Student: The target is an acyl-CoA thioester hydrolase from Micrococcales: MSGDSAFGYPVDVRFFEVDSLGVVFNMWYLGWCDEAMSAYLEHLGHGYRTLRESGYDAVLRRAELDWVDSLQAFESARVRVRVEHIGSTSFRLGYDIERTSPGERDGQSCAHVSITYVCVTVADRAKAPIPLGLRTALEQDRSGQGVDPAVPARPTCG

The starting nanobody is: QVQLVESGGGVVQTGDSLMLSCTVSGHVSEDNIMGWFRQTPRKQREFVAAILSGINLMIYGNSVKGRFTVSRDNAKNMVYLRMNSLKPEDTAVYFCAVLFNPRLNVVIPENYDYWGQGTQVTVSS

Predicted starting complex, target first:
Amino acid sequence: MSGDSAFGYPVDVRFFEVDSLGVVFNMWYLGWCDEAMSAYLEHLGHGYRTLRESGYDAVLRRAELDWVDSLQAFESARVRVRVEHIGSTSFRLGYDIERTSPGERDGQSCAHVSITYVCVTVADRAKAPIPLGLRTALEQDRSGQGVDPAVPARPTCG
Amino acid sequence: QVQLVESGGGVVQTGDSLMLSCTVSGHVSEDNIMGWFRQTPRKQREFVAAILSGINLMIYGNSVKGRFTVSRDNAKNMVYLRMNSLKPEDTAVYFCAVLFNPRLNVVIPENYDYWGQGTQVTVSS
């Protein structure tokens, strides 16, 4: 029941994302997690625009990346997003980056990234409790173990 | 001019913990990447961990995830590697290194600009 039901965000490795050896350098893994996080929050109905319109932001406080294998130029991957922890003012998301390029290595895990976010007010960047709507969505996703990604909780504003 | 000196190696038993230190001298800023590698005879250097303290990012090799922790004290110019739940497979010479170009992959030893002399860690069965 695990893994395959988690929210997934597709990425394609671009030529400018690789170093001189044709291997993705590590900062792009963090960039992909940021893209996945944005899409994930939107999927939950609590995207960054909604959050900021409510006066809040979620900022990266800490990241840990467990590197397994390199992705190369023009390969494809998928970033699976899971809720690892929900605190008072912070939450931690896990990102499983797995290869989706056709071939023998399809489905191979490339990295796991664990990122702790802190909720802050937009006005003065002060630490703040996780807004109730976002907290509820994160709790529901964690307890449901892969709330169906095909039924996103879309924000009502456009 | 950069010098890196590792310390804290030794002989321990399976399951023990050990902390390695790396003293950093010369022009190395907190924004520069600090890495740990290890090497056994007849093998290439294996990536262990790296820290990009300016953005609070720690990167770990697959063989050490969940067991090792990298940290940095920029005020003391020290980089640390705490190794928990040590296994005989962790037996190696451990090297500290610095990488100045942030656009290079931290797991590739050839990308690093300066290296320490290494410290031996031996884990008995």
């Amino acid at each position: 029941m695990s893994g395959d039901s988690a929210f997934g965000y597709p990425v394609d490795v671009r030529f400018f994302e690789v170093d001189s050896l044709g291997v993705v350098f590590n900062m792009w893994y963090l960039g992909w997690c940021d893209e996945a996080m944005s899409a994930y929050l939107e999927h939950l109905g609590h995207g960054y625009r909604t959050l900021r319109e409510s006066g809040y932001d979620a900022v990266l406080r800490r990241a840990e990346l467990d590197w397994v294998d390199s992705l190369q130029a023009f390969e494809s991957a998928r970033v699976r997003v899971r809720v690892e922890h929900i605190g008072s003012t912070s939450f931690r998301l896990g990102y499983d980056i797995e290869r989706t390029s056709p071939g023998e290595r399809d489905g191979q895990s490339c990295a796991h990234v664990s990122i702790t976010y802190v909720c802050v007010t937009v006005a003065d960047r002060a630490k703040a409790p996780i807004p109730l709507g976002l907290r509820t969505a994160l709790e529901q996703d964690r307890s449901g173990q892969g709330v169906d990604p095909a039924v996103p909780a879309r924000p009502t504003c456009g | 001019q950069v010098q890196l000196v590792e310390s804290g190696g030794g002989v321990v038993q399976t399951g023990d913990s050990l902390m390695l230190s790396c003293t950093v001298s010369g022009h190395v800023s907190e924004d520069n990447i600090m890495g740990w590698f290890r090497q056994t005879p007849r093998k290439q250097r294996e990536f262990v961990a790296a820290i990009l303290s300016g953005i609070n990012l720690m990167i770990y090799g697959n063989s050490v995830k969940g067991r090792f922790t990298v940290s940095r004290d920029n005020a003391k110019n020290m980089v640390y590697l705490r190794m928990n739940s040590l296994k005989p497979e962790d037996t190696a010479v451990y090297f500290c290194a610095v990488l100045f170009n942030p656009r290079l992959n931290v797991v590739i030893p050839e990308n690093y600009d300066y290296w320490g002399q290494g410290t031996q860690v031996t884990v008995s069965s």

Tutor: All structures and outcomes here come from computed models of the complex, with nothing measured.

Student: Numbering each chain sequentially, what does the first step, L57G+L104F, do?

Tutor: It is computed to be unfavorable and is dropped. In the binder's CDR2, Leu57 rests against target Leu30 and Ala63, while CDR3's Leu104 only grazes target Phe25 and Asn26. The variant cannot be placed reliably, and neither edit can be blamed alone.

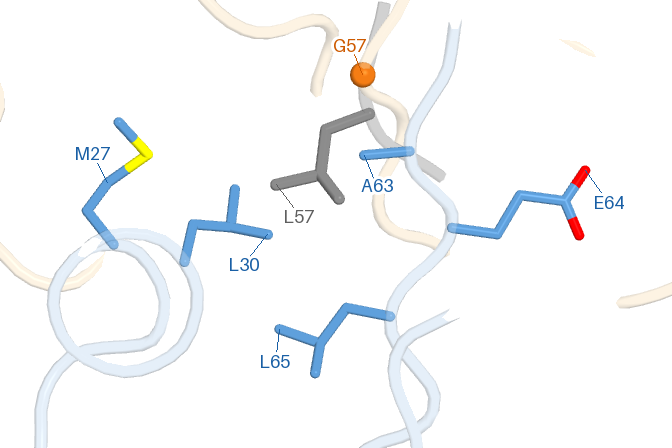
L57G, with the old side chain gray, the new residue orange, and target residues including Leu30 and Ala63 blue. The close-ups each come from a single predicted structure, whose polar contacts are dashed; the discussion ignores those that don't recur across predictions.

Student: What about L57F?

Tutor: This edit is computed to be favorable and is kept. Phe57 retains leucine's contacts and adds target Asn26, Met27 and Leu65. The larger ring probably covers this mostly hydrophobic patch more fully.

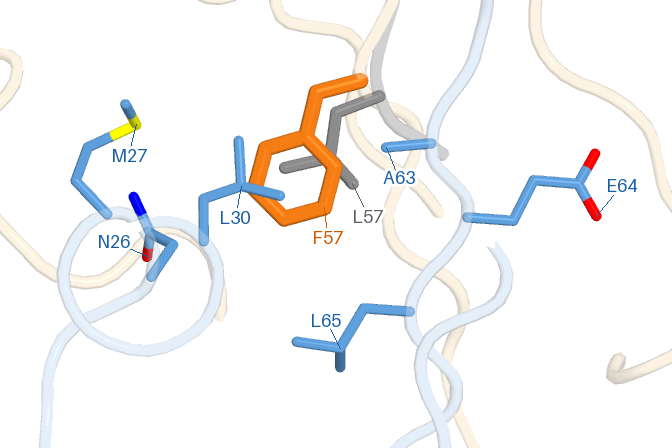
L57F beside target Asn26, Met27, Leu30, Ala63 and Leu65.

Student: And L52V, also in CDR2?

Tutor: Against the best design so far, it is computed to be about neutral, so Leu52 stays. Leucine only brushes target Met27 and valine makes no consistent contact, suggesting there is little to lose.

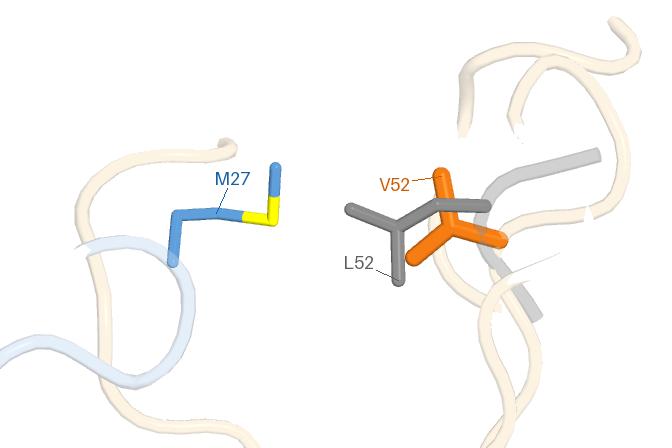
L52V near target Met27.

Student: How does R103N in CDR3 fare?

Tutor: It is computed to be favorable and carries forward. Both residues lie against target Phe25, so the local contacts don't explain the gain. Elsewhere, binder Asn62 picks up contact with target Val68.

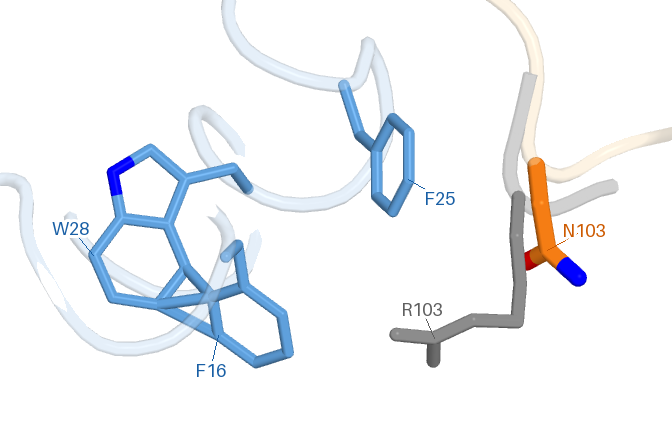
R103N with target Phe16, Phe25 and Trp28.

Student: What happens with M58T in CDR2?

Tutor: That is computed to be strongly unfavorable, so Met58 stays. Its side chain lies along target Arg62 and Glu64, and its backbone hydrogen-bonds to those of Ala63 and Leu65, like a neighboring strand. Threonine yields no dependable arrangement, perhaps because its short, branched side chain cannot replace that packing.

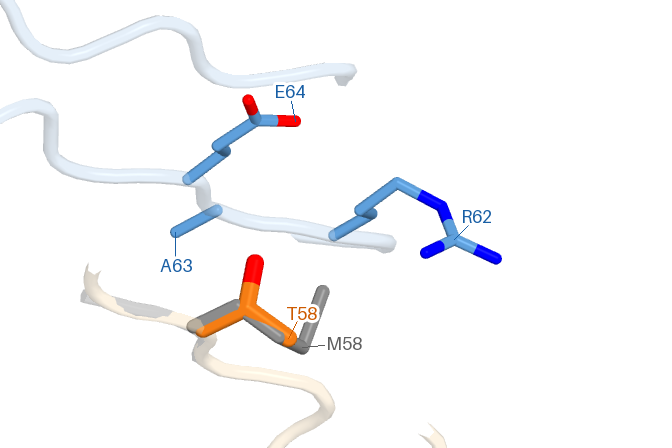
M58T beside target Arg62, Ala63 and Glu64.

Student: And N103L+V106P in CDR3?

Tutor: The pair is computed to be highly unfavorable and is discarded. Beforehand, binder Asn103 touches target Phe25, and Val106 contacts target Asn26, with a backbone hydrogen bond. Afterward, the binder's placement is uncertain. Proline lacks an amide hydrogen and restricts the backbone, which could matter, but its effect isn't isolated.

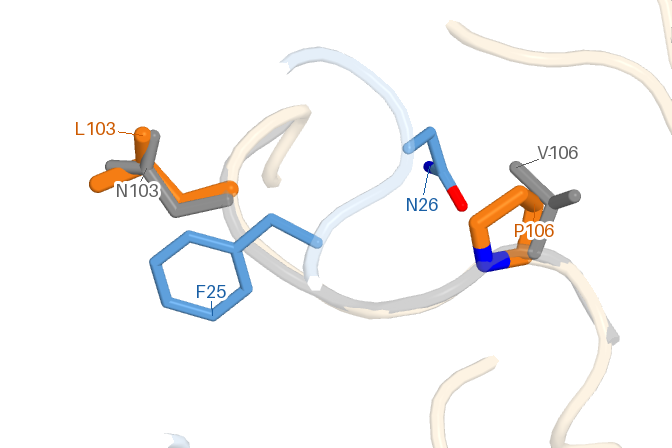
N103L+V106P laid onto the earlier design's pose, near target Phe25 and Asn26.

Student: What does N105F do in that loop?

Tutor: It is computed to be favorable and joins the best design so far. Asn105 touches target Val23 and hydrogen-bonds to the backbone of Val24. Phe105 instead meets target Phe25, Asn26, Tyr29 and Trp67. Aromatic packing seems to outweigh losing both that bond and binder Val106's packing against Asn26.

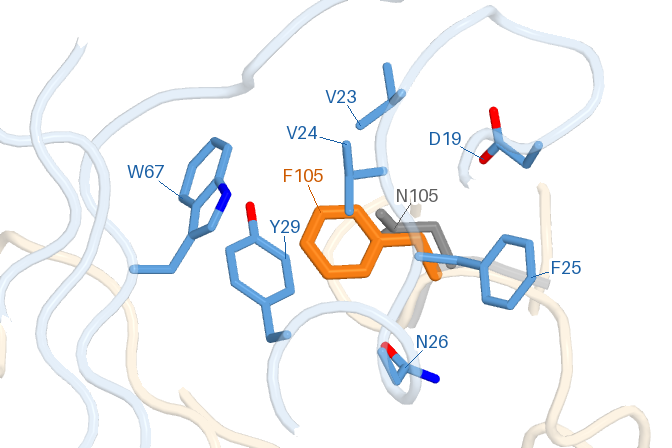
N105F among target Val23, Val24, Phe25, Tyr29 and Trp67.

Student: How about I33F, in CDR1?

Tutor: This step is computed to be favorable and is retained. Isoleucine hardly reaches target Asn26, whereas the longer phenylalanine settles against it. Binder Phe57 also regains target Met27, a contact that varies between models, while Phe105 leaves Asn26, so the benefit may not be purely local.

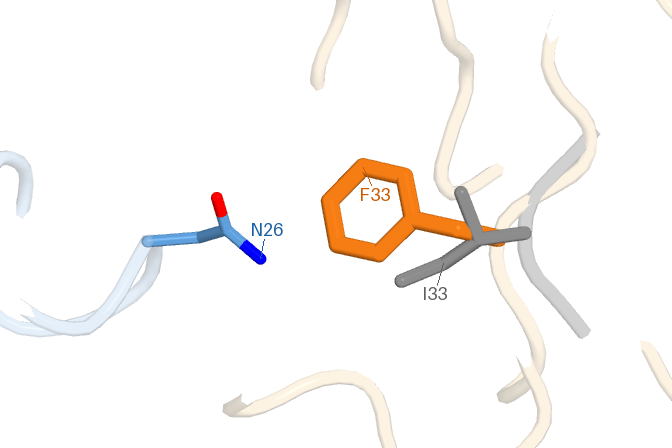
I33F near target Asn26.

Student: And F33S at the same position?

Tutor: Serine is computed to be unfavorable, so Phe33 remains. The small side chain loses target Asn26 and finds no lasting partner. Binder Leu52 and Phe105 take up contact with Asn26, and Phe105 with target Tyr29, apparently without compensating.

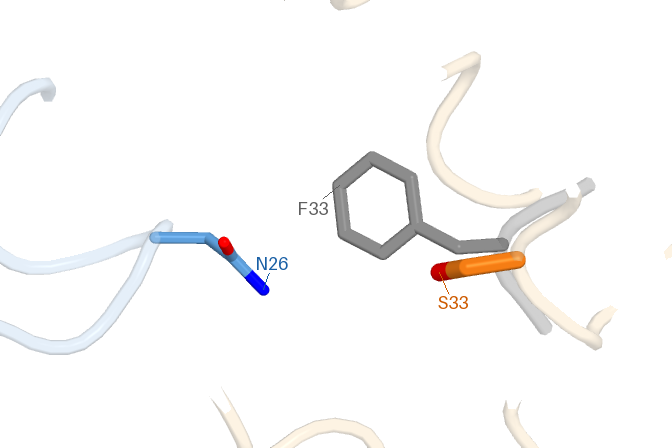
F33S near target Asn26.

Student: What comes of I59G in CDR2?

Tutor: It is computed to be strongly unfavorable and is set aside. Binder Ile59 sits against target Asn26 and Leu65, while the glycine variant gives no trustworthy complex. Removing the side chain may both sacrifice packing and loosen the segment that pairs with the target's strand.

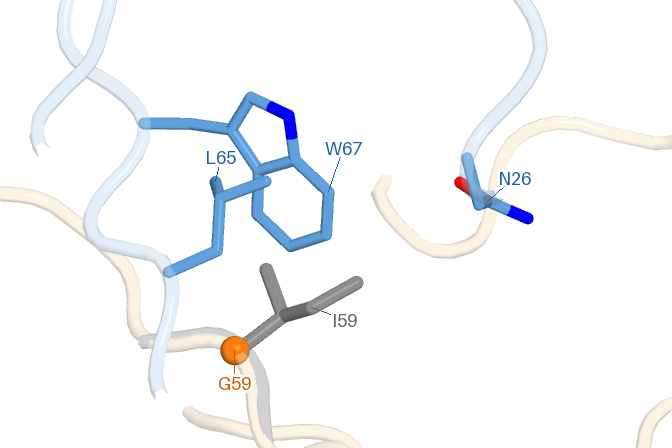
I59G with target Asn26, Leu65 and Trp67.

Student: What about M58R?

Tutor: Arginine is computed to be unfavorable, and methionine stays. The backbone bonds to target Ala63 and Leu65 survive, as does contact with Arg62, but packing against Glu64 goes. The new positive charge lies close to Arg62, so repulsion plausibly contributes.

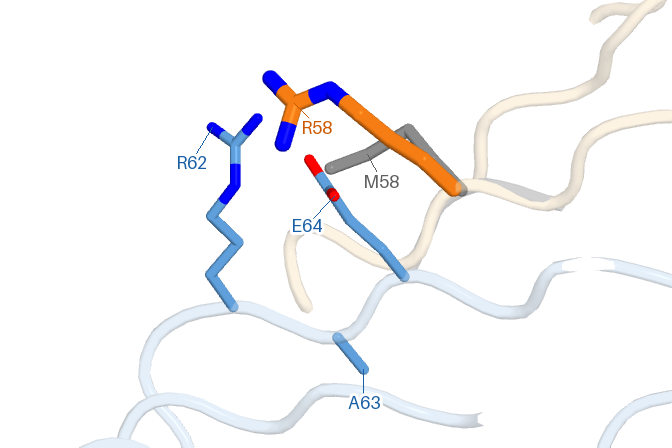
M58R beside target Arg62, Ala63 and Glu64.

Student: And the reversal F105N?

Tutor: Going back is computed to be unfavorable, so Phe105 is kept. Asparagine recovers its bond to target Val24's backbone but gives up the ring's contacts, here target Val23 and Trp67. Although binder Ile108 gains target Leu21, the ring again appears more valuable.

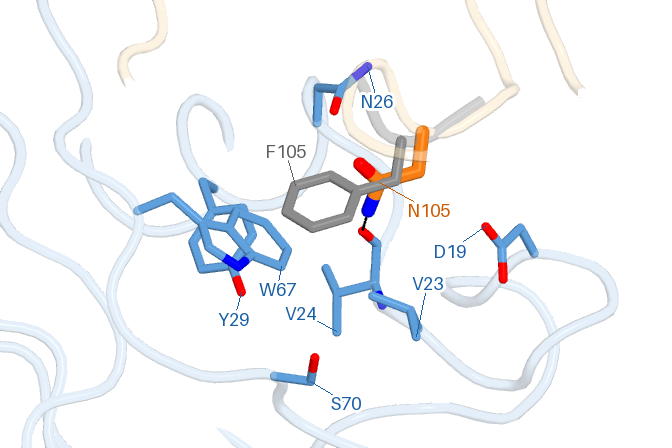
F105N among target Val23, Val24, Tyr29 and Trp67.

Student: How does N103R+L104H fare?

Tutor: Together they are computed to be favorable, and both carry forward. Binder Asn103 now only skims target Phe25 and Asn26, whereas arginine leans on Phe25 and hydrogen-bonds to target Val18's backbone. Position 104 keeps its backbone bond to Asn26. Elsewhere, binder Ile108 gains target Leu21, while Phe57 and Ile59 lose Asn26. Neither edit earns sole credit, and since removing Arg103 helps earlier, its value may depend on its neighbors.

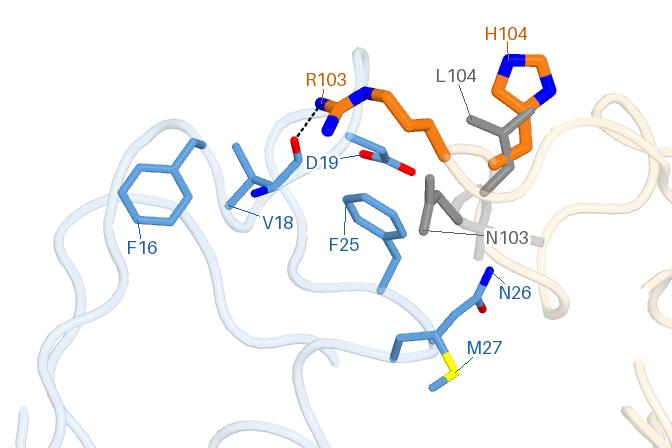
N103R+L104H with target Val18, Phe25 and Asn26.

Student: What does V106Y do?

Tutor: It is computed to be highly unfavorable, leaving Val106 in place. Valine's backbone hydrogen-bonds to target Asn26, and with tyrosine no reliable placement emerges. The bulky ring may not fit where the loop approaches the target.

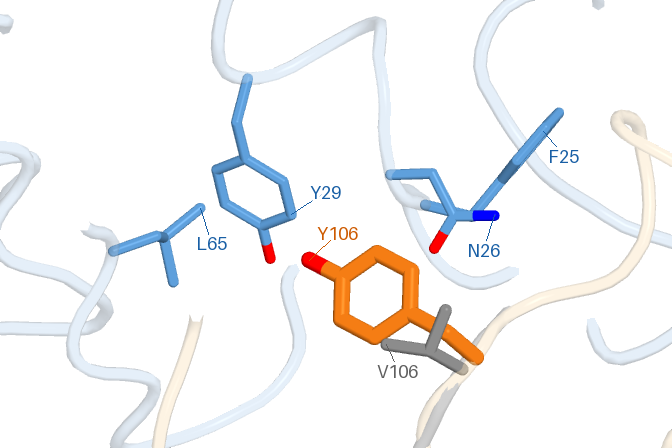
V106Y laid onto the earlier design's pose, near target Phe25, Asn26, Tyr29 and Leu65.

Student: And H104S?

Tutor: The effect is computed to be roughly neutral, and His104 stays. Both residues bond to target Asn26 through their backbone, which may be why the side chain matters little, though binder Pro102 loses its own bond to Asn26.

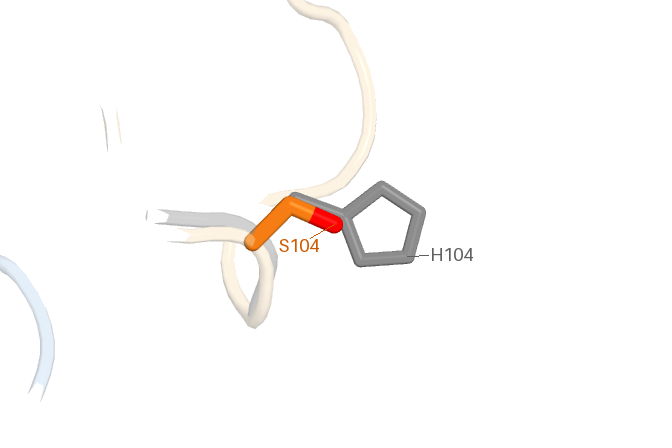
H104S, with no target residue close enough to be drawn.

Student: What about V107A in CDR3?

Tutor: That edit is computed to be unfavorable and is not adopted. Both residues touch target Trp67, but the smaller alanine presumably covers less of its ring.

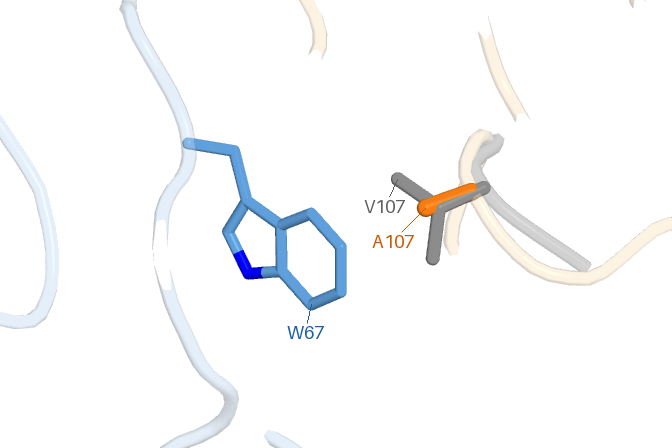
V107A beside target Trp67.

Student: How does F105H turn out?

Tutor: Histidine is computed to be strongly unfavorable, so it is dropped. Phe105 contacts target Val23, Phe25, Tyr29 and Trp67. Histidine keeps Phe25 and Trp67 and bonds to Val24's backbone, but loses the others. Binder Ile59 and Val106 gain packing against target Asn26, while Pro102 loses its bond there. A polar ring probably suits this hydrophobic cluster less, though that hardly explains the size of the drop.

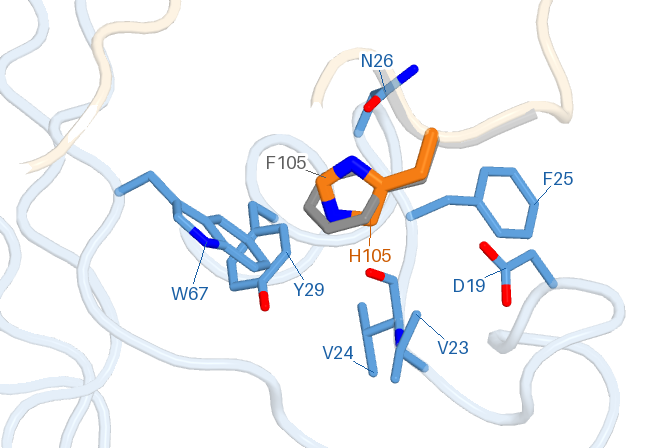
F105H among target Val23, Val24, Phe25, Tyr29 and Trp67.

Student: Which design is best overall?

Tutor: The one carrying I33F+L57F+L104H+N105F, with position 103 back at its original arginine. It is computed to be far more favorable than the start, with a confidently predicted interface: QVQLVESGGGVVQTGDSLMLSCTVSGHVSEDNFMGWFRQTPRKQREFVAAILSGINFMIYGNSVKGRFTVSRDNAKNMVYLRMNSLKPEDTAVYFCAVLFNPRHFVVIPENYDYWGQGTQVTVSS

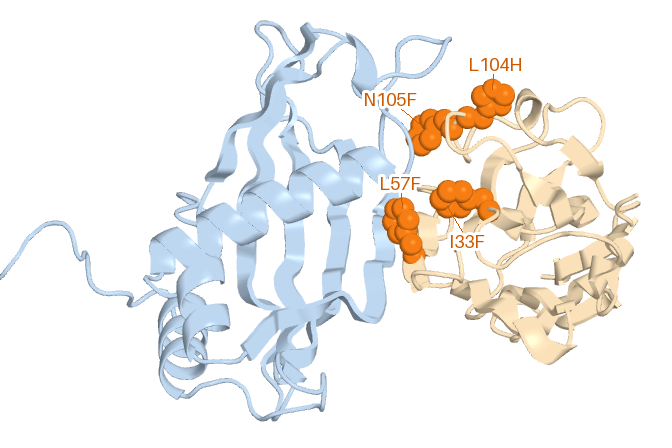
The final complex, with the target pale blue, the binder pale orange, and side chains that differ from the start as orange spheres.

Student: So what does this target want from a binder?

Tutor: The predictions favor backbone pairing of binder Asn56, Met58, Tyr60 and Asn62 with the target strand from Ala63 to Trp67. Along it, they prefer phenylalanine at 57 for the hydrophobic patch around target Leu30, long, uncharged methionine at 58, and isoleucine at 59.

In CDR3, they favor phenylalanine at 105 among the target's aromatic residues and valines at 106 and 107. Target Asn26 takes backbone hydrogen bonds from this loop and packing from binder Phe33. Positions 52 and 104 tolerate the smaller residues tried, while the preference at 103 seems to depend on context.

They disfavor serine at 33, threonine or arginine at 58, glycine at 59, polar replacements at 105, a bulky ring at 106 and alanine at 107. Glycine at 57 and proline at 106 are suspect too, though each appears only alongside another edit.